Target, antibiotic biosynthesis monooxygenase from Acidisoma: MISSTTILRAKPGYEGAIREALLDLAEFVQSEETETVDFRILADEQDKAIFTLLGRFTSRAALDLHLNSGVMERFLWGAKSMLDGPMTLSMGEEIFAKPATR

Starting nanobody, numbered sequentially along the chain: QVQLVESGGGLVQVGGSLRLSCVVSGSDFSPALIGWYRQAPGKRREMVADILPDGDTFYAGSVKGRFTISRDNAKKTSYLQMNNVKPEDTGVYYCRLYYRYSYWGQGTQVTVSS

Nothing here is measured: all structures and effects on binding are a model's predictions.

## Trial 1: F58D+R100N

The binder's F58, in CDR2, rests against target E73, R74 and W77, while R100 in CDR3 makes a backbone-to-backbone hydrogen bond with target A17. When it comes to F58D+R100N, predicted binding gets far worse, and the starting design stays the current lead.

The model cannot place the variant reliably. Replacing an aromatic ring with a negative charge near target E73 is a plausible cause, but the mutations are not separated here.

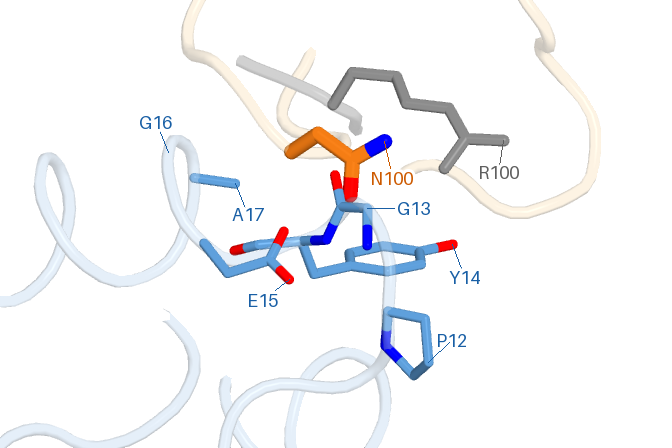
R100N, overlaid on the earlier pose, with the old side chain gray, the new one orange and target residues P12 to A17 blue. In every panel, a dashed line is a polar contact in that particular model; some don't hold up in repeat predictions, and the text doesn't count them.

## Trial 2: L52G+Y99A

L52 in CDR2 lies against target W77 and K80, and Y99 in CDR3 against target Y14. When you put L52G+Y99A into the binder, predicted affinity rises, and this variant becomes the current lead.

G52 only grazes target W77, and A99 target A17. Binder L33 gains packing against W77, while binder D56 loses its hydrogen bond to it. Trimming bulk may let the loops settle better.

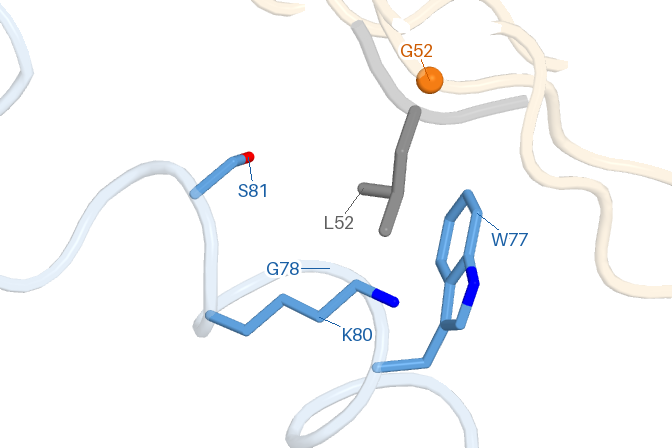
L52G beside target W77, G78, K80 and S81.

## Trial 3: R100N

In the current lead, R100 only brushes target G13, G16 and A17. The R100N variant's predicted affinity is about the same, so the mutation is not kept.

N100 skims target G16, and framework R44 gains a salt bridge to target E32. The arginine at 100 seems dispensable, which points to F58D as the problem in trial 1.

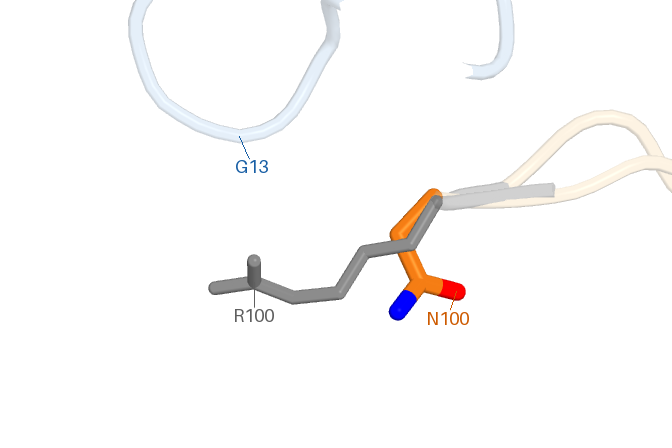
R100N near target G13.

## Trial 4: R96H

R96 in CDR3 forms a salt bridge with target D24. For R96H, the model expects binding to fall sharply.

No dependable complex emerges. Histidine is shorter and mostly uncharged, so it probably cannot maintain the bridge.

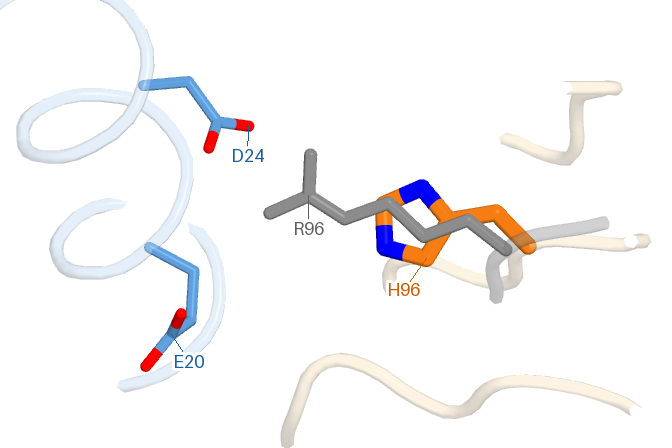
R96H near target E20 and D24.

## Trial 5: P31N+R96Y

P31 in CDR1 lightly touches target Y14, and binder R96 pairs with target D24. The predicted grip of the P31N+R96Y variant loosens greatly.

Its placement is uncertain. Losing the positive charge at 96 could be enough, as in trial 4, leaving the effect of P31N unknown.

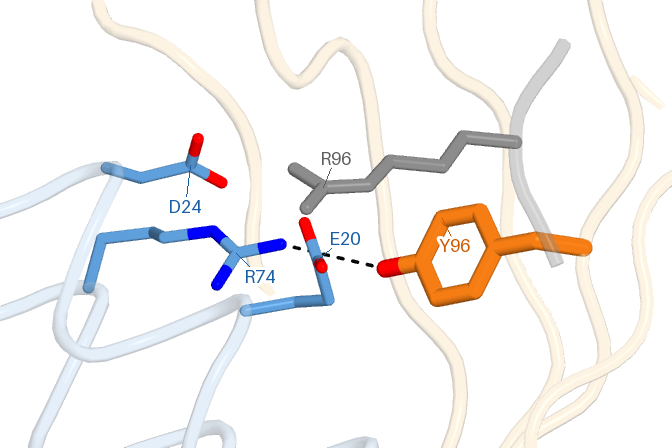
R96Y among target E20, D24 and R74.

## Trial 6: R96K+Y98F

Alongside R96's bridge to target D24, binder Y98 hydrogen-bonds to target D24 and R74 and leans on R74. With R96K+Y98F, predicted binding gets much worse.

The model settles on no binding mode. Both mutations look conservative, but lysine lacks arginine's reach and broad hydrogen-bonding head, and phenylalanine lacks the hydroxyl. Either loss might unsettle the network around D24.

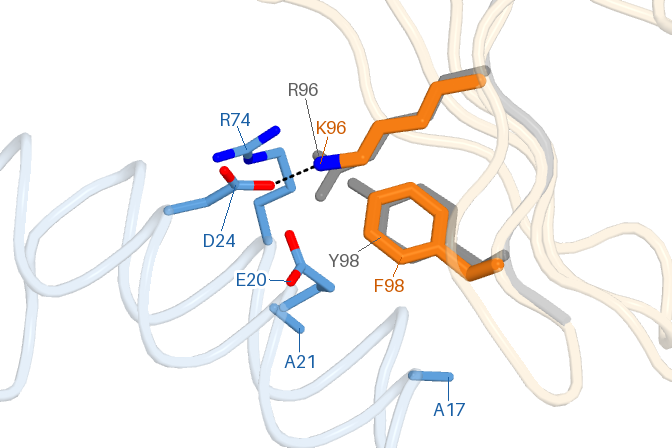
R96K+Y98F with target A17, E20, A21, D24 and R74.

## Trial 7: L33T+R96F

L33 in CDR1 sits against target W77 and G78, while binder R96 bridges to target D24. When you put L33T+R96F into the binder, predicted affinity falls steeply.

There is no trustworthy structure to inspect. Phenylalanine cannot form the salt bridge, and the smaller, polar threonine may also cover W77 less well.

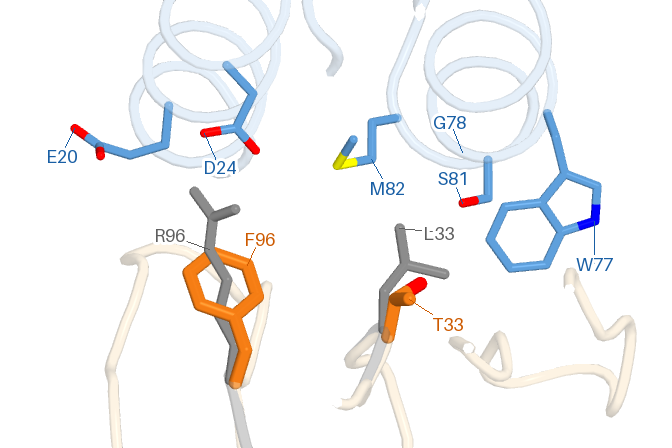
L33T+R96F, overlaid on the earlier pose, with target E20, D24, W77, G78, S81 and M82.

## Trial 8: P31Y+F58R

Binder P31 grazes target Y14, and binder F58 covers target E73, R74 and W77. The P31Y+F58R variant's predicted affinity decreases greatly.

The model cannot position it with confidence. Arginine removes the ring and brings positive charge near target R74. Together with trial 1, this suggests F58's packing matters, though P31Y may contribute.

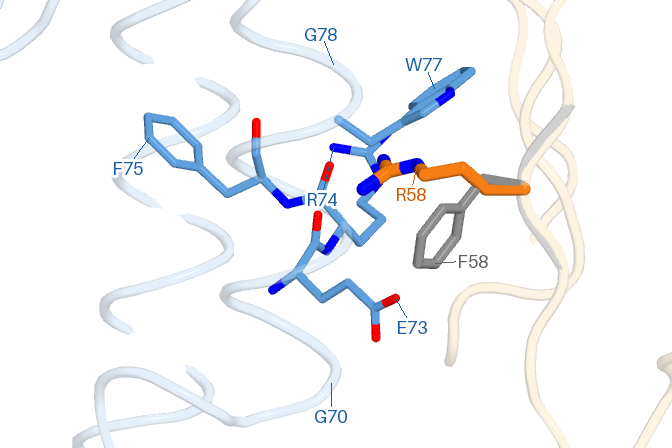
F58R, overlaid on the earlier pose, with target residues including E73, R74 and W77.

## Trial 9: L33Y+R100Y

Binder L33 contacts target W77 and G78, and binder R100 skims target G13, G16 and A17. For L33Y+R100Y, the model expects binding to fall.

Y33 lies against target W77 and M82 and hydrogen-bonds to S81. Y100 rests on target G16, and binder D56 regains its hydrogen bond to W77. These contacts do not explain the decline.

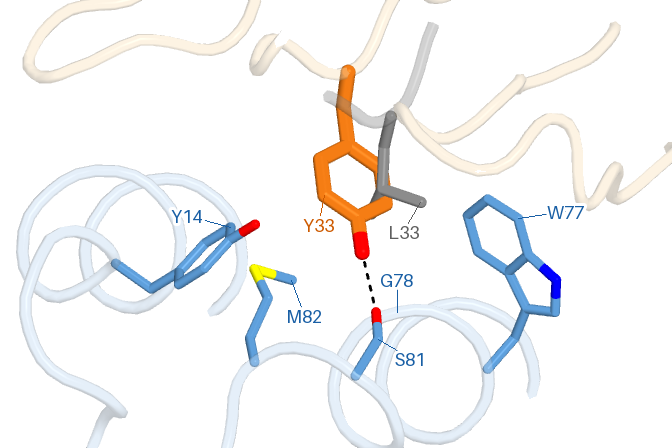
L33Y among target Y14, W77, G78, S81 and M82.

## Trial 10: Y98R

Y98 in CDR3 links target D24 and R74 through hydrogen bonds. The modelled grip of the Y98R variant loosens.

R98 lies along target E20 and forms a salt bridge with D24, but it also comes close to the positive R74. That repulsion probably outweighs the new bridge.

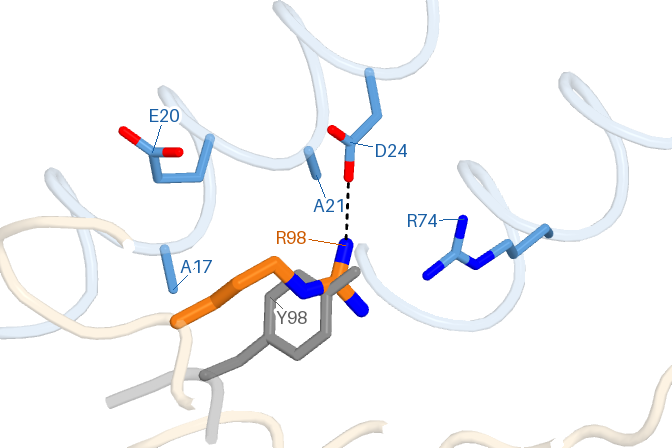
Y98R with target A17, E20, A21, D24 and R74.

## Trial 11: D50L+S102N

D50 in CDR2 forms a salt bridge with target R74 and contacts W77, while S102 in CDR3 sits against target E20. When it comes to D50L+S102N, predicted binding gets far worse.

No reliable arrangement is found. Leucine would deprive target R74 of a charge partner, a likely cost, although S102N could share the blame.

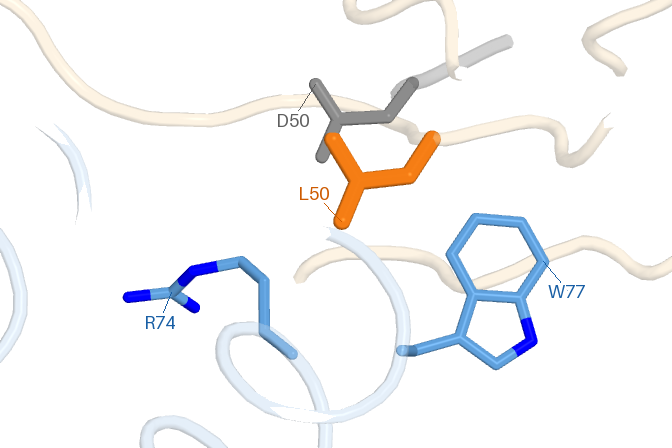
D50L beside target R74 and W77.

## Trial 12: Y98W

In the current lead, still the trial 2 variant, Y98 hydrogen-bonds to target D24 and R74 and leans on R74. When you put Y98W into the binder, predicted affinity rises, making this the current lead.

W98 gives up those bonds and lies across target A17, E20 and A21. Binder Y101 now meets target G16, binder S102 trades packing for a backbone hydrogen bond to target E20, and binder D56 again hydrogen-bonds to target W77. The helix's small alanines probably leave room for a broad ring, which also avoids arginine's charge conflict.

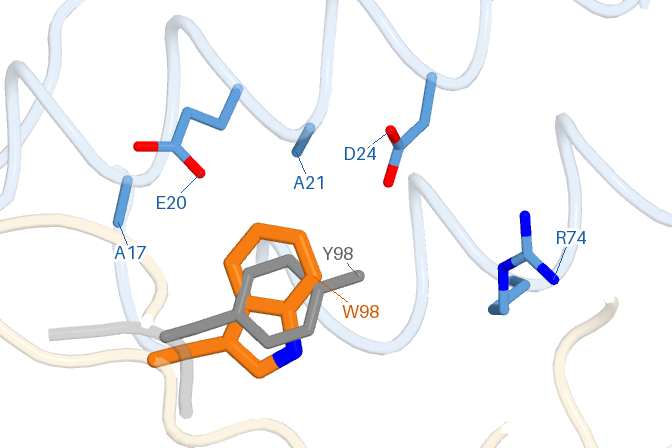
Y98W with target A17, E20, A21, D24 and R74.

## Trial 13: G52P+Y101N

Binder G52 just reaches target W77, and binder Y101 rests on target G16. The G52P+Y101N variant's computed affinity decreases sharply.

The bound structure is too uncertain to read. Proline may force an unsuitable bend in CDR2, or asparagine may fail to cover G16 as the ring does.

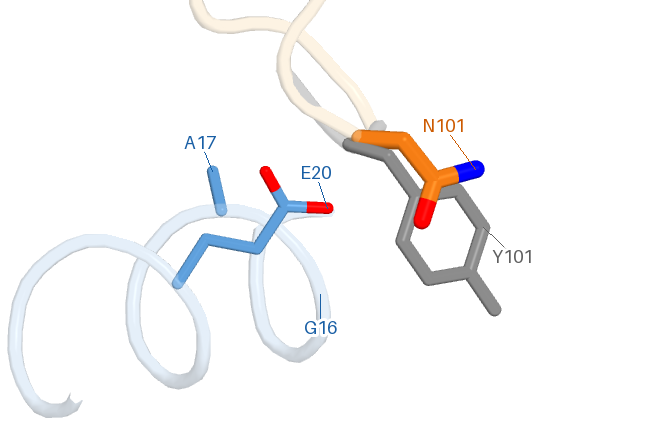
Y101N near target G16, A17 and E20.

## Trial 14: I51F+A99I

I51 in CDR2 has only slight contact with target W77, as does A99 in CDR3 with target G13, Y14 and A17. For I51F+A99I, the model expects binding to fall.

Both new side chains remain marginal to the interface. Binder L33 loses its packing against target G78, and binder D56 its hydrogen bond to W77, so the extra bulk may displace neighbouring residues.

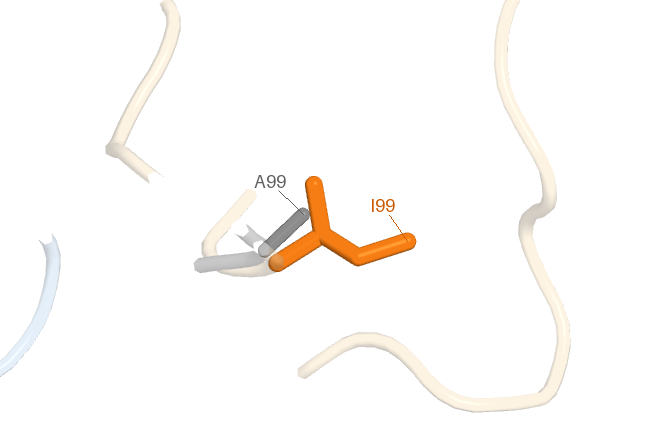
A99I, with no target residue close enough to draw.

## Trial 15: D50Y+S102Y

In the current lead, D50 sits against target W77, and S102 hydrogen-bonds to target E20 through both backbone and side chain. The predicted grip of the D50Y+S102Y variant loosens greatly.

The model offers no convincing complex. Tyrosine may crowd either site, and, as in trial 11, the negative charge near target R74 is gone.

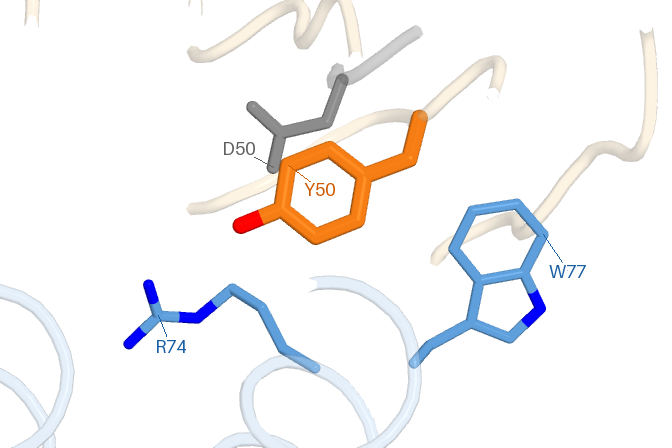
D50Y beside target R74 and W77.

## Trial 16: L33I+R100N

Binder L33 now contacts target W77, G78 and M82, and binder R100 shares a backbone hydrogen bond with target A17. With L33I+R100N, predicted binding gets better, and the variant becomes the current lead.

I33 keeps W77 and G78, while N100's backbone bonds to the backbones of target G16 and A17. Binder D56 and W98 lose packing against W77 and A17, respectively. Isoleucine's shape or the added backbone bond may help. R100N alone was neutral on an earlier lead, so neither mutation can take sole credit.

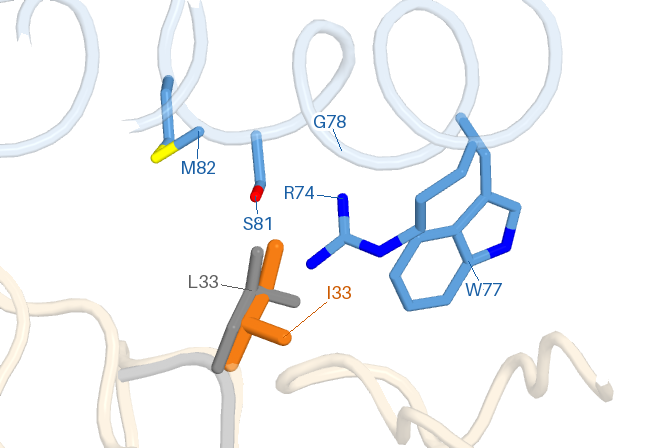
L33I among target R74, W77, G78, S81 and M82.

## What the predictions favor

The best design carries L33I+L52G+Y98W+Y99A+R100N and is predicted to bind far better than the start, with a confidently modelled interface.

Its sequence: QVQLVESGGGLVQVGGSLRLSCVVSGSDFSPAIIGWYRQAPGKRREMVADIGPDGDTFYAGSVKGRFTISRDNAKKTSYLQMNNVKPEDTGVYYCRLWANYSYWGQGTQVTVSS

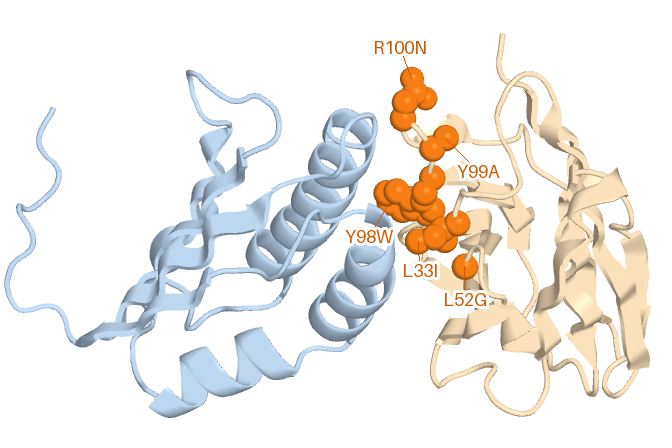
The final complex, with the target pale blue, the binder pale orange and side chains that differ from the start as orange spheres.

Along the target helix bearing E20 and D24, the predictions favor arginine at binder position 96, which bridges both acids in the final design, and a broad, uncharged ring at 98. Binder Y101 covers target G16, and the small, polar S102 hydrogen-bonds to target E20. Position 100 works mainly through its backbone, and framework R44 pairs with target E27.

Around target R74 and W77, they favor an aromatic residue at binder position 58, a branched aliphatic one at 33, and aspartates at 50 and 56 to pair with target R74 and K80. Small residues at 52 and 99 are favored as a pair.

The predictions argue against replacing binder R96 or placing positive charge beside target R74. Less directly, since the evidence comes from paired mutations, they also disfavor losing binder F58, D50, Y101 or S102, putting proline at 52, and adding bulk at 51 and 99.